# Recognition of HicB by an antibody Fv

The target is HicB from an unclassified Smithella.

Target sequence: MKKDMMEYKGYFGSAHYSDDDQVFFGKLEYISDLVSYEGVDVKSLQKAFKESVDDYLTACEKTGKDPEKPFKGTFNIRIDPDLHKKLVETATDQGITLNAYIKDVLRQAVISDHV

Starting Fv, numbered sequentially along each chain: VH: QVQLPESGPRLVKPSETLSLTCSVSGEPIMLDVDNWTWIRQHPGKGLEWIGNIKRSGSTSYSPSLKTRLTISIDTSKNQFYLRLNSATAADTAVYYCARDYRDVSDRSYQYRGMDVWGQGTTVTVSS VL: DIVMTQSPLSLPVTPGEPASISCRSSQSLVASSGTNRLDWYLQKPGQSPQLLIYLASNRASGVPDRFSGSGSGTYFTLKISRVEAEDVGVYYCMQSTKYPHTFGQGTKVEIK

The two are predicted to dock like this:
């Protein structure tokens, strides 16, 4: 996940090269807002990335927008009604919340794939 | 919609500094890798590229103006500026600001040209 | 500097007929990616320039499909398949392959 990405204040930045413009460039990843940066070497690219994160946070503050965060642990899915019912029933049978049950199931699925 | 109104004094005396502001307004803010550009057009003549500035402060200048020219940017105000020292009558023109657009959203550096222009402001250099 | 030369400089047209403008550069405009950084702009009377074509052949957003661009290297053409009254103005080619960016002299298109 963090392979070859810059990291600053919980944001991740990609790095790519444009030969036409003779620049390295990238954007903040894992958020839908577009925030991009560029530099001519490693140091200037890293500086531009960090400044872009700070500029993004400042712009959000000025406009009253909550800044998007990567991997904030909340997301929406759409599932079949039958599956939804089964999840609720299963969580109830175990004496835990639906959210707690889903977290456990997702953790199991991801741990199994990572190994 | 992005808009780029130019502002500044319309009459400048010879030897004084020509100073203009381009205000970037609309939903987009200066968070992209665009080149913020100044263009001018002398009376009855064609378009002349003056220079541009990146959000980083990095500039490129027309060689004919380089010794008198400063382009600067204030990202906190969403503005960039033109300053041309030692103005002469030859600097009388309509001055435009423009966005030289780069689309990075698909992780490639996609050139799109100067897709947004200001309305232009006429600057006259005379005594 | 790359010199951009347009032809013709004045182009009287009849509405409904085709029009063609050429632009020649003193150096190749081909970038390392193989693209040509040659753009076309239209300045209608009393207005700011507006982008028509970027990278030699791509129409900008909102530009009618009667406008088309072609060419590569040092020679480029803008074509209007059927001229309309709203198409009058001065057309400029511009290269952005090398600094300083440079415009052609302009081609004034007007109704006969």
């Amino acid at each position: 996940m963090k392979k070859d990405m810059m990291e600053y204040k919980g944001y991740f930045g990609s790095a790519h090269y444009s030969d036409d413009d003779q620049v390295f460039f990238g954007k903040l990843e894992y958020i839908s807002d577009l925030v991009s940066y560029e530099g001519v070497d490693v140091k200037s690219l890293q500086k531009a990335f960090k400044e872009s994160v700070d500029d993004y946070l400042t712009a959000c503050e000025k406009t009253g927008k909550d800044p998007e965060k990567p991997f904030k642990g909340t997301f929406n899915i759409r599932i079949d009604p039958d599956l939804h019912k089964k999840l609720v029933e299963t969580a109830t049978d175990q004496g835990i919340t639906l959210n707690a049950y889903i977290k456990d199931v997702l953790r199991q699925a991801v741990i199994s794939d990572h190994v | 919609q992005v808009q780029l109104p130019e502002s500044g004094p319309r009459l400048v005396k010879p030897s004084e500094t020509l100073s203009l502001t381009c205000s970037v307004s609309g939903e987009p803010i200066m968070l992209d890798v665009d080149n913020w550009t100044w263009i001018r057009q002398h009376p009855g003549k064609g378009l002349e590229w003056i220079g541009n500035i990146k959000r980083s402060g990095s500039t490129s200048y027309s060689p004919s103006l380089k010794t008198r020219l400063t382009i600067s940017i204030d990202t906190s105000k969403n503005q960039f500026y033109l300053r041309l020292n030692s103005a002469t009558a030859a600097d009388t023109a309509v001055y435009y600001c423009a966005r030289d657009y780069r689309d990075v959203s698909d992780r490639s550096y996609q050139y799109r040209g100067m897709d947004v222009w200001g309305q232009g402001t006429t600057v006259t250099v005379s005594s | 500097d790359i010199v951009m030369t347009q032809s013709p400089l004045s182009l009287p047209v009849t509405p409904g007929e085709p029009a063609s403008i050429s632009c020649r550069s003193s150096q190749s405009l081909v970038a390392s990616s193989g693209t040509n950084r040659l753009d076309w702009y239209l300045q209608k009377p009393g207005q700011s320039p507006q982008l028509l074509i970027y990278l030699a052949s791509n129409r900008a957003s909102g530009v009618p499909d009667r406008f088309s661009g072609s060419g590569s290297g040092t020679y480029f053409t803008l074509k209007i398949s059927r001229v309309e009254a709203e198409d009058v103005g001065v057309y400029y080619c511009m290269q952005s392959t090398k600094y300083p960016h440079t415009f052609g002299q302009g081609t004034k298109v007007e109704i006969k």

All structures and effects described here come from computation, and none from experiment.

## Round 1

The first edits are VH V33Y, VH Y109T and VL A31Y. VH Val33 lies against target Ser36, Tyr37 and Glu38, and VL Ala31 against target Asp20. VH Tyr109, in CDR-H3, covers target Ser18, Asp21, Val23 and Phe25 and hydrogen-bonds to Glu38.

The combination is predicted to destabilize the complex severely, and the starting design remains the incumbent. The variant cannot be placed reliably, so its contacts are unknown. Crowding by the new rings and loss of the old one are both plausible causes.

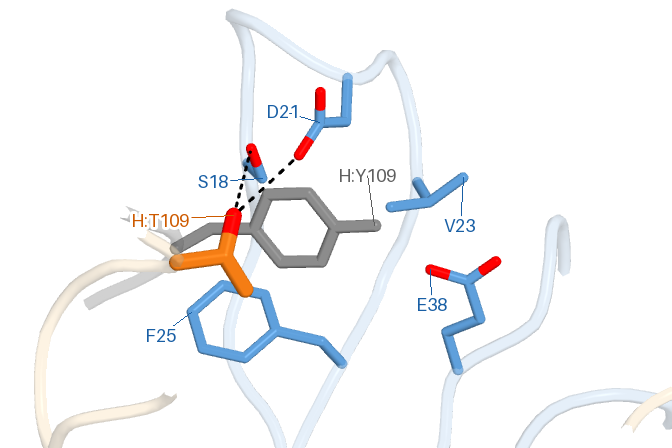
VH Y109T near target Ser18, Asp21, Val23, Phe25 and Glu38, with the old side chain gray, the new one orange and target residues blue. Throughout, dashed lines are the polar contacts of just the one model drawn; the description keeps to bonds found in a majority of the models.

## Round 2

VH L31Y is paired with VL S32G. VH Leu31, in CDR-H1, touches target Val35, Asp55 and Tyr56 and forms a main-chain hydrogen bond with Ser36. VL Ser32, in CDR-L1, hydrogen-bonds to target Asp19 and Asp20.

The modelled interface deteriorates, and the incumbent stands. The tyrosine retains only Val35, and both it and VH Val33 lose their backbone bonds to target Ser36. The glycine holds Asp20 through its backbone alone. A displaced CDR-H1 and a missing hydroxyl may both contribute.

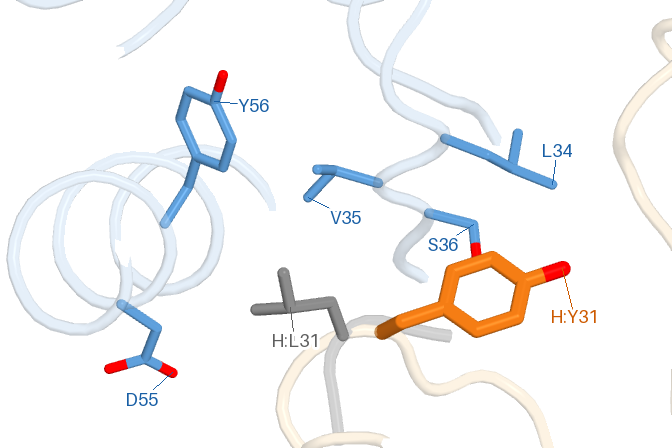
VH L31Y with target Leu34, Val35, Ser36, Asp55 and Tyr56.

## Round 3

Both edits fall in CDR-H3. VH S105M replaces a serine resting against target Leu34, and VH Y109H replaces the ring spanning target Ser18, Asp21, Val23 and Phe25.

This variant is a poorer predicted binder and is dropped. Histidine preserves the Glu38 hydrogen bond but misses Asp21 and Val23, methionine meets Lys27 instead of Leu34, and VH Val104 leaves target Phe25. Reduced nonpolar coverage of the target's strands is a likely cost.

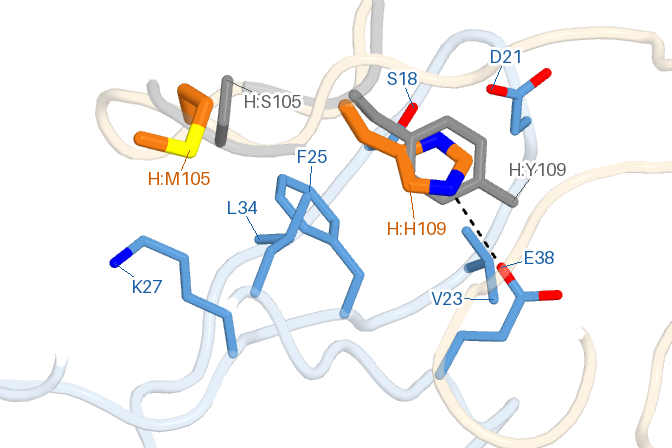
VH Y109H and S105M with target Ser18, Asp21, Val23, Phe25, Lys27, Leu34 and Glu38.

## Round 4

VH S108I alters a residue that grazes target Phe25, while VL R37N replaces an arginine salt-bridged to target Asp20 and Asp21.

The pair is predicted to impair binding and is discarded. Isoleucine makes no more of Phe25 than serine does, and asparagine has no lasting contact with the target. Short and neutral, it probably cannot replace arginine against this acidic loop.

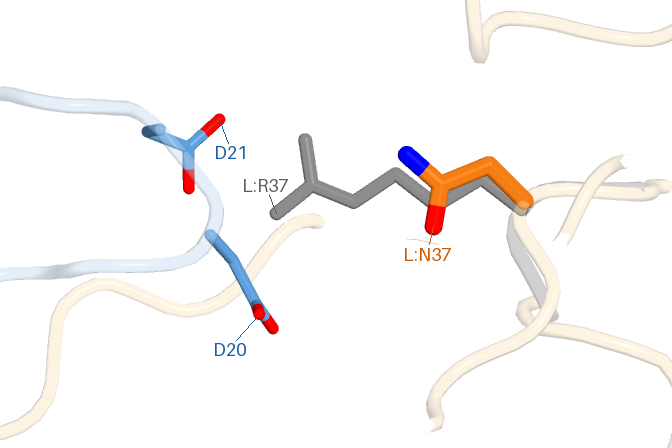
VL R37N beside target Asp20 and Asp21.

## Round 5

VH L31F puts a ring in place of the leucine touching target Val35, Asp55 and Tyr56. VL S32I removes the hydroxyl that bonds to target Asp19 and Asp20.

The complex is predicted to be destabilized, so neither edit is kept. Phenylalanine keeps the Ser36 backbone bond and exchanges Asp55 for Ala59. Isoleucine rests against Asp19 without hydrogen bonding. Leaving carboxylates beside a nonpolar group may be the greater penalty, although the effects are not separated.

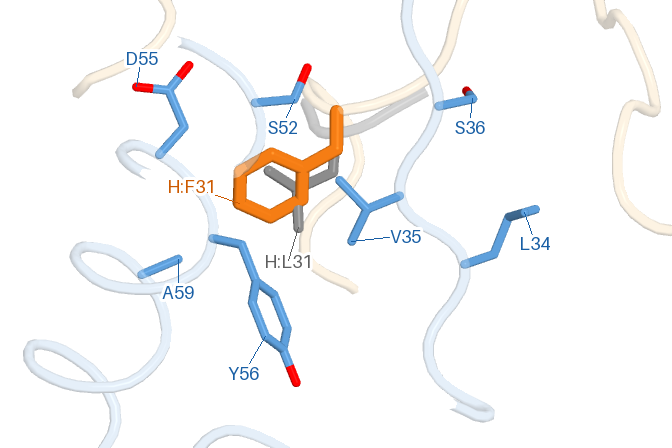
VH L31F with target Leu34, Val35, Ser36, Ser52, Asp55, Tyr56 and Ala59.

## Round 6

VH S105E and VH S108G change two CDR-H3 serines, the first against target Leu34 and the second at the fringe of target Phe25.

The result is a poorer predicted binder, and the incumbent is unchanged. Glutamate leaves Leu34 and only brushes Lys27, without forming a salt bridge. Glycine stays marginal to Phe25. The lost contact, or a more flexible loop, could account for the decline.

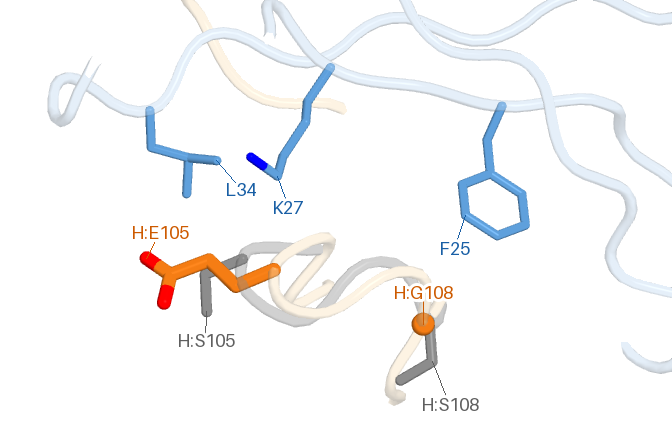
VH S105E and S108G with target Phe25, Lys27 and Leu34.

## Round 7

VH S105Y enlarges the neighbor of target Leu34, and VH Y109K puts a charge where the ring covers target Val23 and Phe25.

Predicted binding is greatly impaired, and both edits are rejected. No dependable model of the complex emerges. One possibility is that lysine suits the partly nonpolar surface poorly, despite the acids nearby; another is that position 105 has no room for tyrosine.

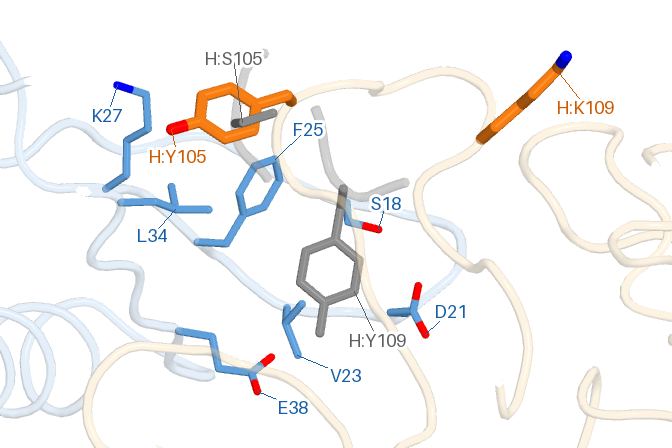
VH Y109K and S105Y, superimposed on the incumbent's pose, with target Ser18, Asp21, Val23, Phe25, Lys27, Leu34 and Glu38.

## Round 8

VH P28Y changes a CDR-H1 proline with no persistent target contact. VH R55K changes a CDR-H2 arginine that hydrogen-bonds to target Ser52 and the backbone of Ser36.

The modelled interface improves, and this variant becomes the incumbent. Lysine keeps only the Ser36 bond, tyrosine lightly touches target Thr63, and framework residue VH Ser76 loses its bond to target Lys62. These contacts do not explain the gain.

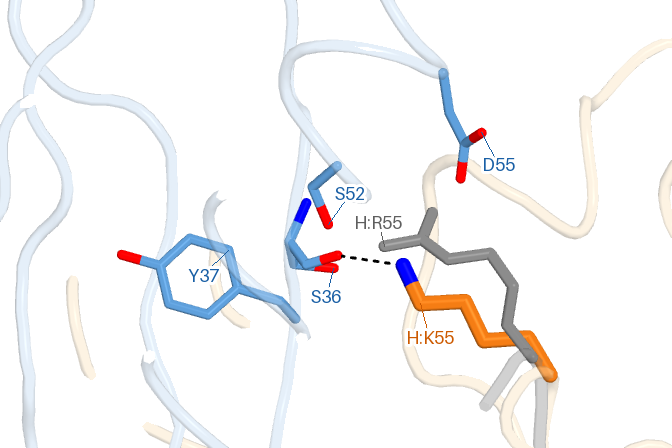
VH R55K with target Ser36, Tyr37, Ser52 and Asp55.

## Round 9

VH D32G removes a carboxylate that skims target Leu34 and Ser36. VH Y109L substitutes an aliphatic side chain for the ring that covers target Ser18, Asp21, Val23 and Phe25 and bonds to Glu38.

Together they are predicted to stabilize the complex, and both are carried forward. Leucine keeps Ser18, Asp21 and Phe25, while glycine remains marginal to Ser36. VH Arg102 gains a salt bridge to target Glu38 and VH Val104 reaches Lys27, though VH Val33 loses its Ser36 backbone bond. Leucine may preserve nonpolar cover while freeing Glu38 for a charged partner. Removing an acid near an acidic surface could also help.

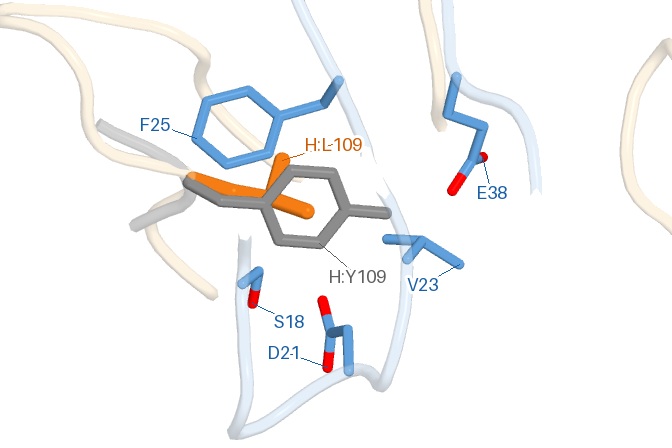
VH Y109L with target Ser18, Asp21, Val23, Phe25 and Glu38.

## Round 10

The edits are VH M30R, V104Y and R107Y. In the incumbent, VH Met30 touches target Asp55 and Ala59; VH Val104 lies across target Phe25, Gly26, Lys27 and Ser36; and VH Arg107 rests against target His16.

The modelled interface deteriorates, and the edits are set aside. Arg30 forms a salt bridge with Asp55, Tyr104 bonds to Glu38, and Tyr107 bonds to Glu29. However, position 104 loses Gly26 and Lys27, VH Leu31 loses target Val35, and VH Leu109 loses Ser18. The new polar bonds apparently fail to repay a disturbed fit.

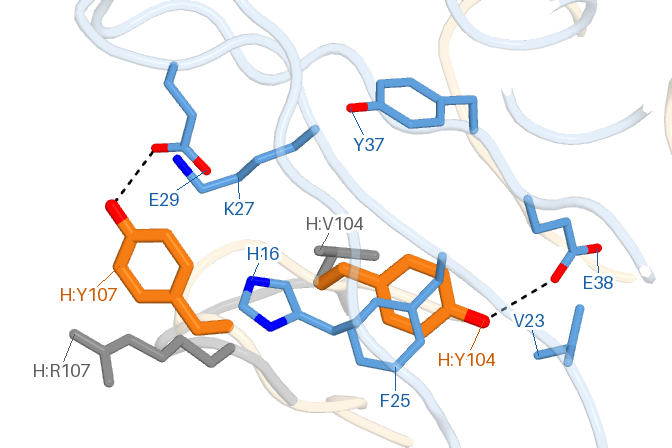
VH V104Y and R107Y with target His16, Val23, Phe25, Lys27, Glu29, Tyr37 and Glu38.

## Round 11

VH L31I moves the branch point of the side chain touching target Val35, Asp55 and Tyr56. VL S32L replaces the serine bonded to target Asp19 and Asp20.

These edits are predicted to impair binding and are not retained. Isoleucine keeps Val35 and the Ser36 backbone bond but misses the helical Asp55 and Tyr56, and VH Tyr28 loses target Ala59. The new VL leucine touches Asp19 without bonding. Side-chain shape in VH and lost hydrogen bonds in VL are both plausible explanations.

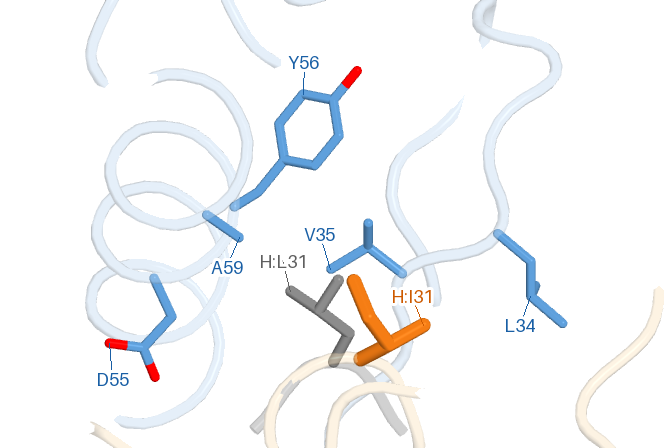
VH L31I with target Leu34, Val35, Asp55, Tyr56 and Ala59.

## Round 12

VH R102Y replaces the arginine bridging target Asp21 and Glu38, and VH R107L the one against target His16.

The variant is a poorer predicted binder, leaving the incumbent in place. Tyrosine hydrogen-bonds to Asp21 but cannot form salt bridges, and leucine merely grazes Phe25. VH Asp106 gains bonds to target His16 and Lys27 but approaches the like-charged Glu29. Losing the cation between the two acids is a likely cost.

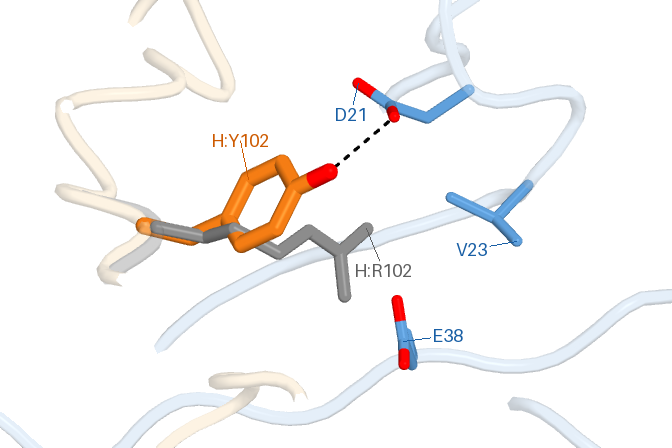
VH R102Y with target Asp21, Val23 and Glu38.

## Round 13

VH V33I extends the side chain lying along target Ser36, Tyr37 and Glu38. VL T35E alters a threonine at the edge of target Asp20.

Predicted binding is essentially unchanged, and the incumbent stays. Isoleucine makes the same contacts as valine, while glutamate brings a like charge near Asp20. Either both edits are tolerated or small effects cancel.

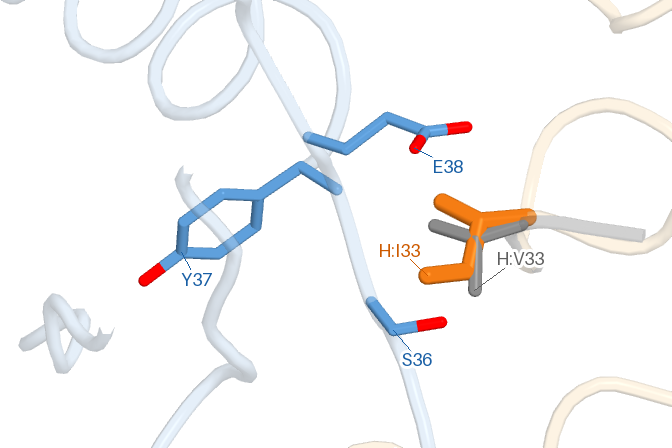
VH V33I along target Ser36, Tyr37 and Glu38.

## Round 14

VH L31G, V104N and L109S each replace an aliphatic side chain. These touch, respectively, target Val35, Asp55 and Tyr56; Phe25, Gly26, Lys27 and Ser36; and Ser18, Asp21 and Phe25.

The modelled interface deteriorates sharply, and the variant is abandoned. Glycine keeps only the Ser36 backbone bond, serine loses touch with the target, and VH Arg102 gives up target Glu38. Asparagine stays against Phe25 and Ser36 and bonds to the Gly26 backbone, which seems little compensation for so much lost hydrophobic contact.

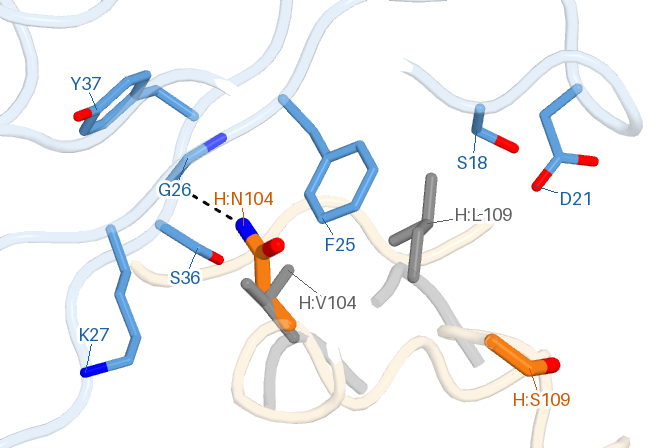
VH V104N and L109S with target Ser18, Asp21, Phe25, Gly26, Lys27, Ser36 and Tyr37.

## Round 15

VH R107T shortens the residue against target His16. VL S32R lengthens the one hydrogen-bonded to target Asp19 and Asp20.

The modelled interface holds about level, so the incumbent is retained. Threonine still touches His16, and the new arginine forms a salt bridge with Asp19 while keeping the backbone bond to Asp20. This suggests that VH position 107 does not require a charge and that VL position 32 accepts another hydrogen-bond donor.

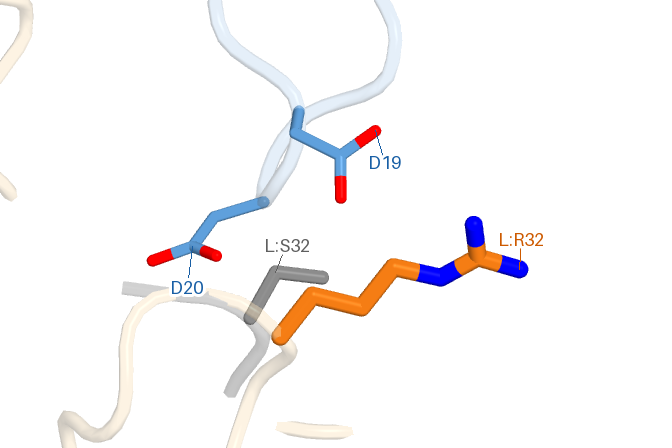
VL S32R with target Asp19 and Asp20.

## Round 16

The edits are VH M30A, N35R and R107P. VH Met30 touches target Asp55 and Ala59, VH Asn35 makes no sustained contact, and VH Arg107 lies against target His16.

The set is predicted to improve binding and yields the new incumbent. Arg35 forms salt bridges with target Asp21 and Glu38, the latter relinquished by VH Arg102. Proline contacts both His16 and Phe25, and VH Gln110 also reaches Phe25. Alanine keeps Asp55, while VH Tyr28 loses target Thr63 and VH Leu31 loses Val35. An added cation at the acidic patch and a stiffer CDR-H3 may both help, but neither is tested alone.

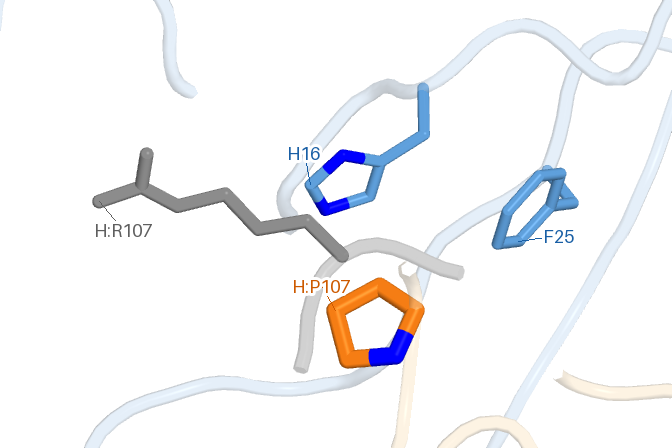
VH R107P with target His16 and Phe25.

## The resulting design

The best design overall comes from round 16 and carries VH P28Y, M30A, D32G, N35R, R55K, R107P and Y109L, with VL unchanged. Its interface is modelled with confidence, and it is a far better predicted binder than the starting Fv.

Final sequence: VH: QVQLPESGPRLVKPSETLSLTCSVSGEYIALGVDRWTWIRQHPGKGLEWIGNIKKSGSTSYSPSLKTRLTISIDTSKNQFYLRLNSATAADTAVYYCARDYRDVSDPSLQYRGMDVWGQGTTVTVSS VL: DIVMTQSPLSLPVTPGEPASISCRSSQSLVASSGTNRLDWYLQKPGQSPQLLIYLASNRASGVPDRFSGSGSGTYFTLKISRVEAEDVGVYYCMQSTKYPHTFGQGTKVEIK

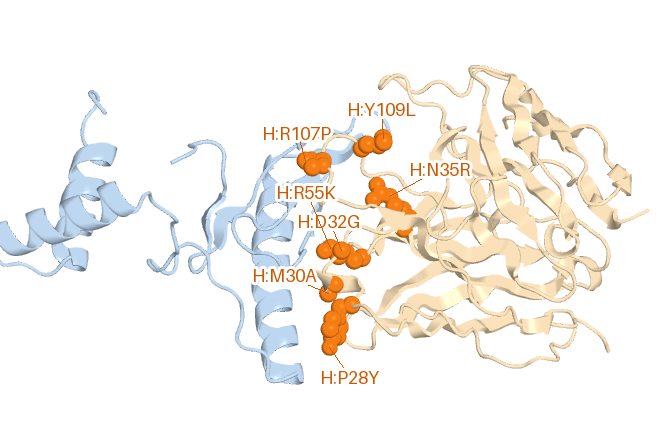
The whole final complex, with HicB pale blue, the Fv pale orange and the side chains that differ from the start as orange spheres.

## What HicB asks of a binder

The predictions favor cations and hydrogen-bond donors opposite the target's acids. VH Arg35, VH Arg102 and VL Arg37 converge on target Asp21, while VH Arg35 and Lys54 pair with Glu38. VL Ser32 and Ser33 bond to the Asp19–Asp20 loop, and arginine appears acceptable at VL 32.

Along the target's strands they favor modest nonpolar side chains: VH Val104 and Pro107 over Phe25, and valine or isoleucine at VH 33 along Ser36 to Glu38. VH Leu31 reaches the helix at Asp55 and Tyr56 while its backbone, like VH Lys55, bonds to target Ser36. Serine is preferred at VH 105, beside target Leu34. Leucine or tyrosine at VH 109 fares better than the polar or charged alternatives, although Leu109 is not a prominent contact in the final model.

Since every edit is tested in combination, individual preferences remain inferences. The predictions argue against neutralizing VH Arg102 or VL Arg37, making VL 32 nonpolar, replacing VH Leu31, enlarging VH 105, and trading a close hydrophobic fit for extra polar bonds.